Side-chain swaps in a minibinder for a phage late control D family protein

The target is a phage late control D family protein from Selenomonadaceae, possibly just one domain of it.

Target sequence: VKKNRTWDNISIWKCADDIAKENGIACEWYCTDNPNLDHVEQSDESDLEFLRKVVKDAGFCLKIATDKIIIFDEESQEKEKETFTFSRPGAEKEDNQEENEQEKIEKFLSYKAVAKTRDTYKACHVKYKKGKEKKVIEATFTAPDKTDGKTLEINEQVENVAEAERLARKKLREKNKDEVTASFTLYGDLNFSAGLLVKLENFGKFDGKYIITKANHKLGGGYTTSLDLRRCLNGY

Starting binder sequence: QLRLDVRFEKMSPEQRKELKKFAKYFGLKLSSDGFIHIPSNIIFTTSLDDDDEEYELNSRFFDLLKALVKQGLLKIIQ

Every structure and binding outcome here is computed, and none is measured.

Step 1 swaps binder F44H, which is predicted to be harmless. F44 sits in a strand, making a backbone hydrogen bond with target H217 and resting its ring against target H217 and L219. Histidine keeps both interactions with H217 but lets go of L219, which binder F62 picks up. A slightly smaller ring seems tolerable. With no gain, the starting design remains the parent sequence, the best so far and the basis for the next swap.

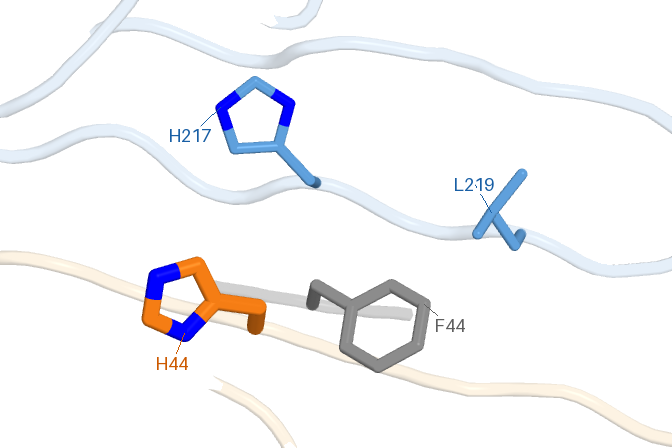
F44H beside target H217 and L219, with the old side chain gray, the new one orange and target residues blue. These views use one predicted model apiece and draw its polar contacts as dashes; the discussion ignores those that don't recur across predictions.

Step 2 tries L48K, and predicted affinity falls sharply. This binder loop leucine lies against target A194, I211 and T213, with a backbone hydrogen bond to T213. The lysine version yields no reliable model of the complex, so its contacts are unknown. A charge is probably a poor fit for this largely nonpolar patch.

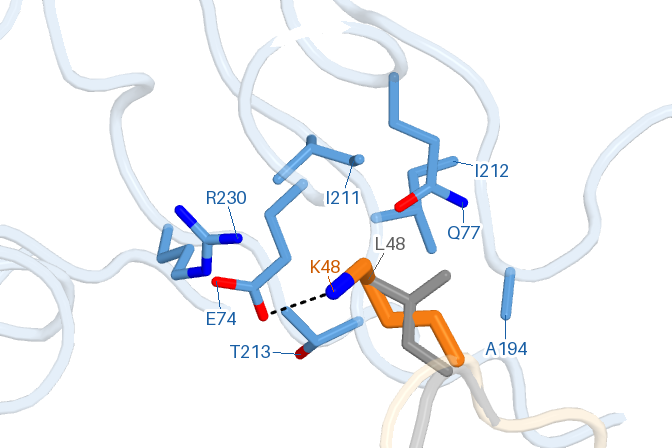
L48K with nearby target residues including A194, I211, T213 and R230.

Step 3 puts the opposite charge there with L48E, which the calculation strongly disfavors. Again the binder cannot be placed with confidence. Since both charges fare badly, the likely problem is trading away leucine's hydrophobic contact. L48 stays.

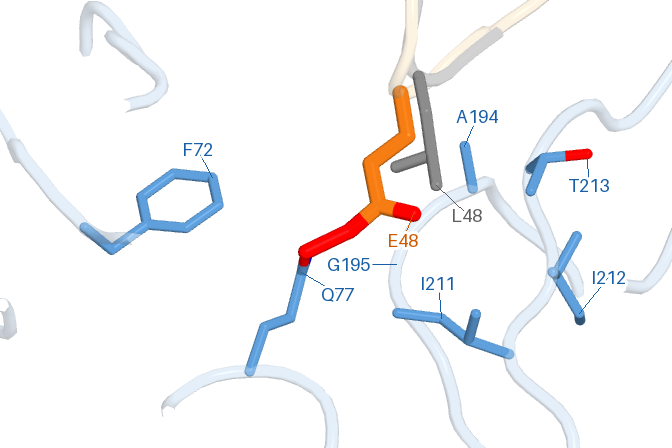
L48E with nearby target residues including F72, A194, I211 and T213.

Step 4 combines F44Y and I76D, a pair expected to hurt badly. I76, in another binder strand, normally touches target L190 and Y223. Aspartate would bring a charge to that hydrophobic surface, while tyrosine adds a hydroxyl near target H217 and L219. No dependable pose emerges, and the blame cannot be divided.

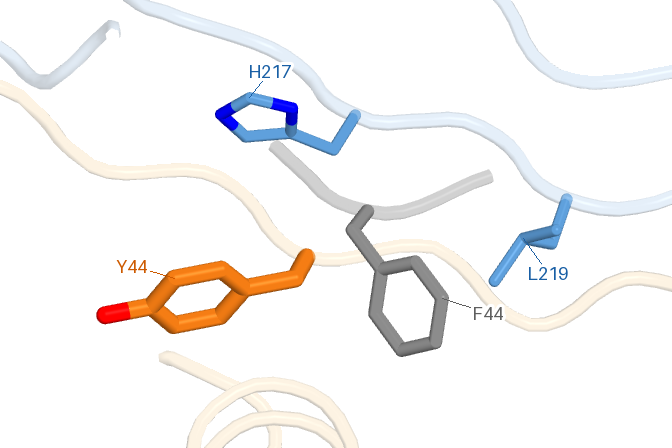
F44Y, one of the two swaps, beside target H217 and L219.

Step 5 pairs I43T with F62Y, and predicted affinity rises. At binder strand position 43, threonine touches target K218 just as isoleucine did. In the helix, Y62 keeps phenylalanine's contacts with target L190 and H217, adds S193, and hydrogen bonds to the L190 backbone. Binder I42 also gains contact with target L219, and binder F44 with L190. A ring that keeps its packing while supplying a hydrogen bond is an attractive explanation, but neither swap is tested alone. Both enter the parent sequence.

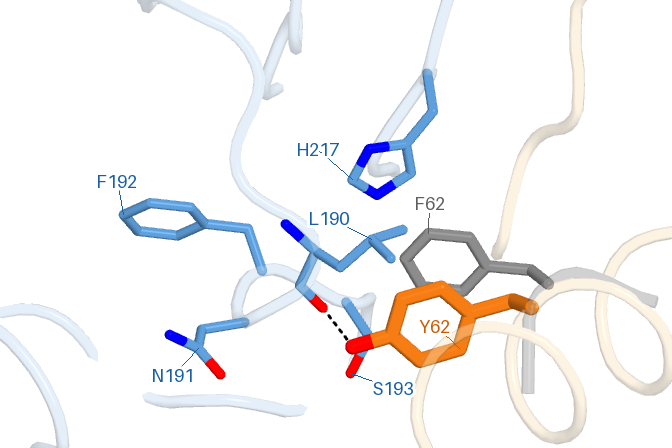
F62Y near target L190, F192, S193 and H217, with the old binder laid onto the new pose.

Step 6, T46D, is predicted to be very harmful. Binder T46, in the pairing strand, touches target S193 and hydrogen bonds to the backbones of A194 and A215. Aspartate keeps those bonds and forms a salt bridge with target K63, but its packing shifts from S193 to A194. Along the strand, binder T43 loses target K218, and binder T45 loses its hydrogen bond and packing with target N216. The salt bridge apparently cannot pay for a disturbed strand, and threonine's branched side chain generally suits strands better than aspartate does.

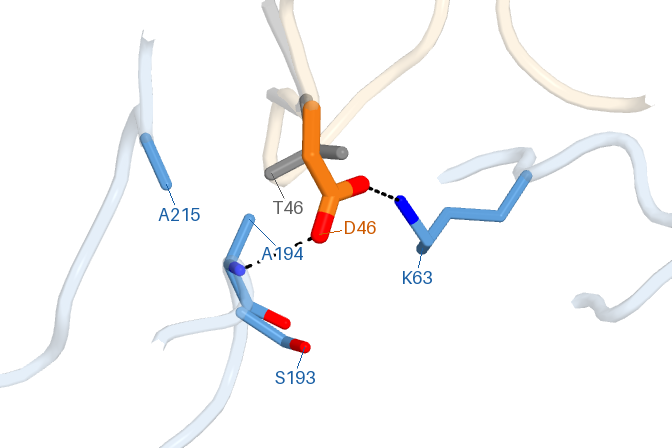
T46D among target K63, S193, A194 and A215.

Step 7 makes E53R and I76L together, and the calculation strongly disfavors them. Binder helix residue E53 sits near the like charge of target E49. Arginine removes that mismatch but finds no stable partner. Leucine at 76 keeps target Y223 and loses L190, while binder L2 slips off target G222. Isoleucine's shape may matter, though either swap could be responsible.

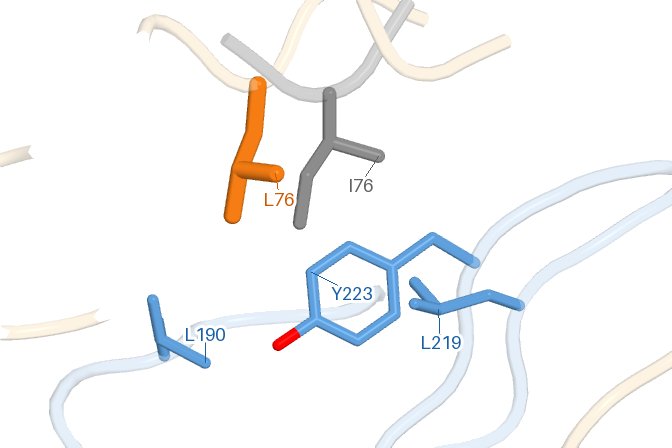
I76L, one of the two swaps, near target L190, L219 and Y223.

Step 8 introduces D51Q, which is expected to help. The aspartate in this binder loop only grazes target R52 and K56, and glutamine only grazes R52. The gains appear next door: binder D49 now touches target C61, and binder D49 and D50 both hydrogen bond to the backbone of target L62. Removing one charge from a run of acidic residues may let the loop settle against the target. Q51 joins the parent sequence.

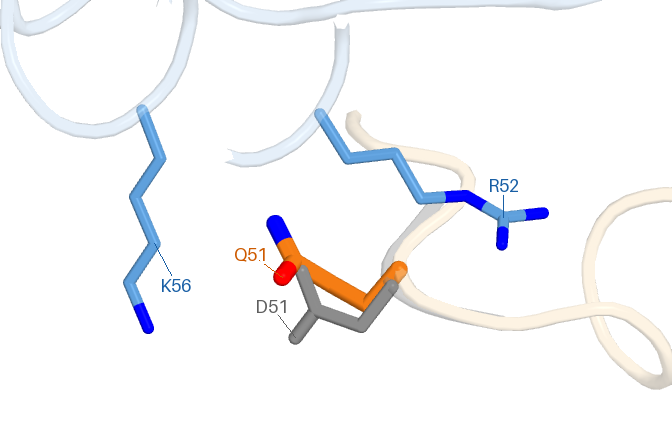
D51Q near target R52 and K56.

With F44Y and L65N in step 9, predicted affinity falls steeply. Tyrosine retains the backbone bond and packing with target H217 but loses both L190 and L219. Binder helix position 65 has only marginal contact with target L190 as either leucine or asparagine. The lost hydrophobic contacts make tyrosine a suspect, but asparagine could also weaken the helix. Neither swap is kept.

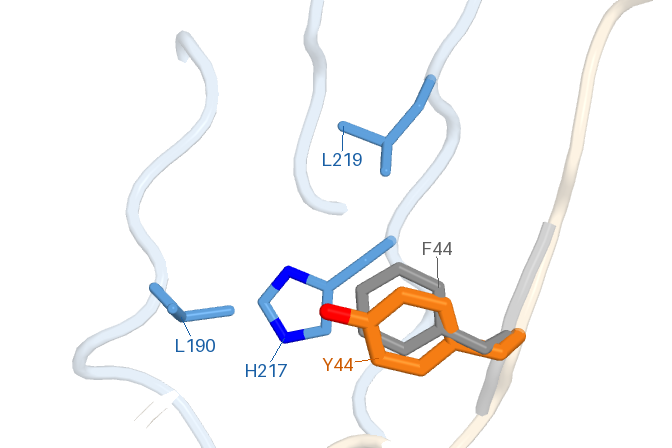
F44Y, one of the two swaps, with target L190, H217 and L219.

Step 10 revisits T46D in the updated parent sequence, where it is expected to hurt a great deal. The salt bridge to target K63 returns, and binder K66 gains a hydrogen bond to target S193. However, D46 itself leaves S193, binder I42 loses its packing against target L219, and binder T45 loses its packing against target N216. In both backgrounds, aspartate seems to loosen the strand.

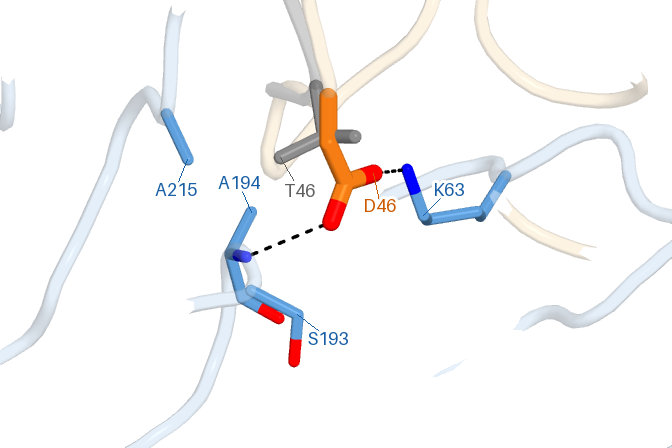
T46D in the updated binder, with target K63, S193, A194 and A215.

Step 11 shortens a binder helix side chain with L64V, and the calculation favors it. Neither residue makes lasting contact with the target. Elsewhere, binder Y62 gains contact with target F192, while binder Y55 gives up its hydrogen bond and packing with target K214. A shift in how the helix sits is possible, but the contacts do not clearly explain the gain. V64 is carried forward.

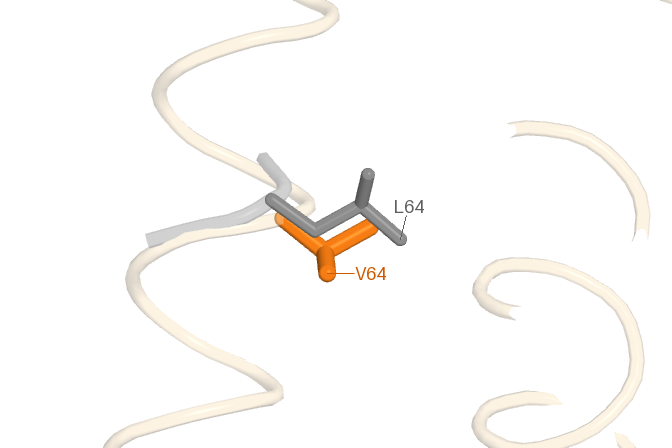
L64V, with no target residue close enough to be drawn.

Step 12 tests L2K, which is predicted to be harmful. Near the binder's N-terminus, leucine covers target L219 and G222, whereas lysine reaches only G220. A nonpolar side chain probably makes a better cover for L219, so L2 stays.

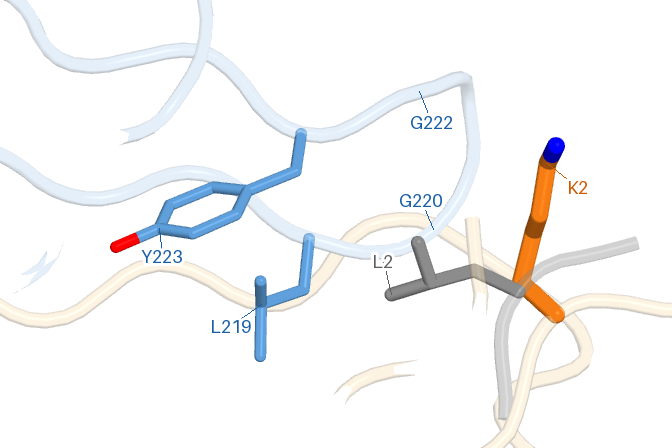
L2K near target L219, G220, G222 and Y223.

In step 13 the swap is F44W, and predicted affinity falls a long way. Tryptophan keeps phenylalanine's contacts with target L190, H217 and L219, along with the backbone bond. The only contact lost is between binder L2 and target G222, which hardly explains so large a drop. Crowding is a reasonable guess, since the smaller histidine is tolerated and both designs with the larger tyrosine fare badly, albeit with second swaps.

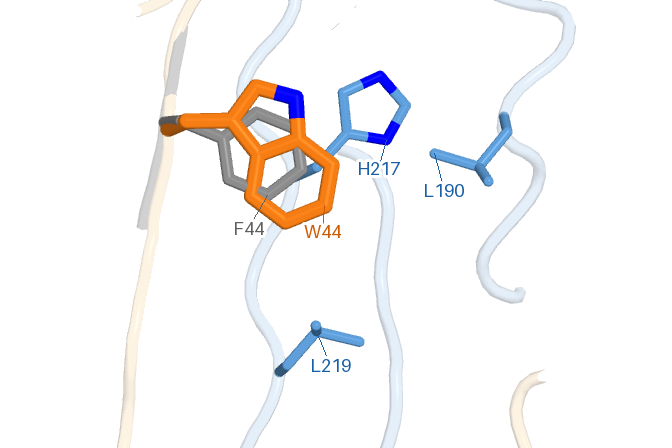
F44W with target L190, H217 and L219.

Step 14 couples L48T with D52S, and the pair is expected to hurt. Binder L48 now lies against target F72, I211 and T213. Threonine holds on to T213, adds a hydrogen bond to its backbone and touches A194, but misses F72 and I211. Serine loses the backbone hydrogen bond that binder D52 makes to target R52. Binder S47 trades its bond to target K63 for one to T213, and binder D49 releases target C61 and L62. The result fits a hydrophobic preference at 48, though D52S may contribute. Both are dropped.

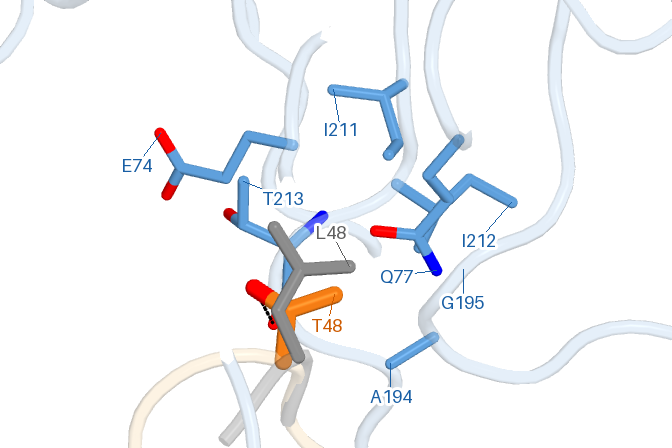
L48T, one of the two swaps, near target residues including A194, I211 and T213.

Step 15, E53D, leaves predicted affinity essentially unchanged. The binder's glutamate only brushes target R52, while the shorter aspartate forms a salt bridge with it. That brings no evident benefit, perhaps because a salt bridge near the surface competes with water. The parent sequence keeps E53.

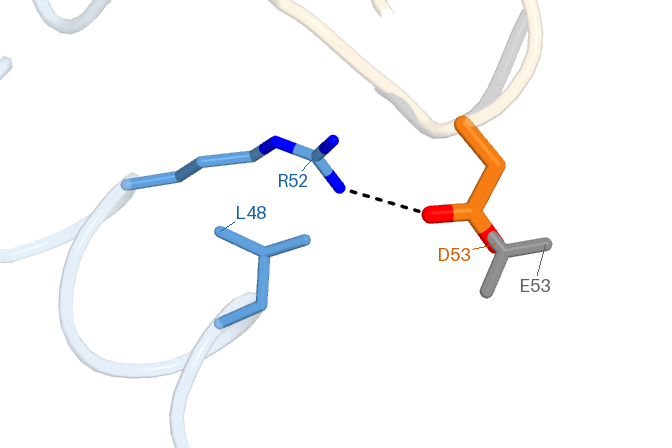
E53D beside target L48 and R52.

The best design overall comes from step 11 and carries I43T, D51Q, F62Y and L64V. The calculation favors it strongly over the start and models its interface with confidence.

Final binder sequence: QLRLDVRFEKMSPEQRKELKKFAKYFGLKLSSDGFIHIPSNITFTTSLDDQDEEYELNSRFYDVLKALVKQGLLKIIQ

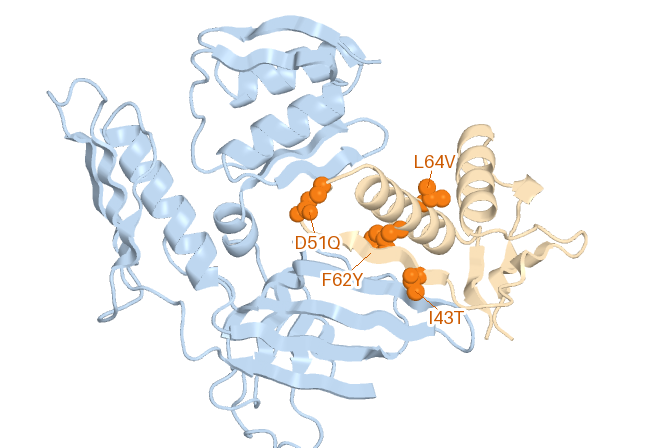
The whole final complex, with the target pale blue, the binder pale orange and side chains that differ from the start as orange spheres.

For this target, the predictions favor a binder whose strand and following loop pair with the target backbone, through binder I42, F44, T46 and L48 to target L219, H217, A215 and T213. They favor phenylalanine at 44, with histidine tolerated, threonine at 46, and leucine at 48 against target F72 and I211. Hydrophobic binder residues L2 and I76 help cover the surface around target L190, L219 and Y223. Tyrosine at 62, favored together with T43, offers both a ring and hydrogen bonding to the backbone of target L190 and F192. Glutamine at 51 and valine at 64 appear to help indirectly, the former by letting binder D49 and D50 meet target L62.

The predictions argue against either charge at binder position 48, lysine at 2, aspartate at 46 and tryptophan at 44. Tyrosine at 44 and replacements for I76 are suspect too, though tested only in pairs. The new salt bridges at 46 and 53 bring no predicted gain, so preserving the strand's fit and its hydrophobic contacts looks like the better priority.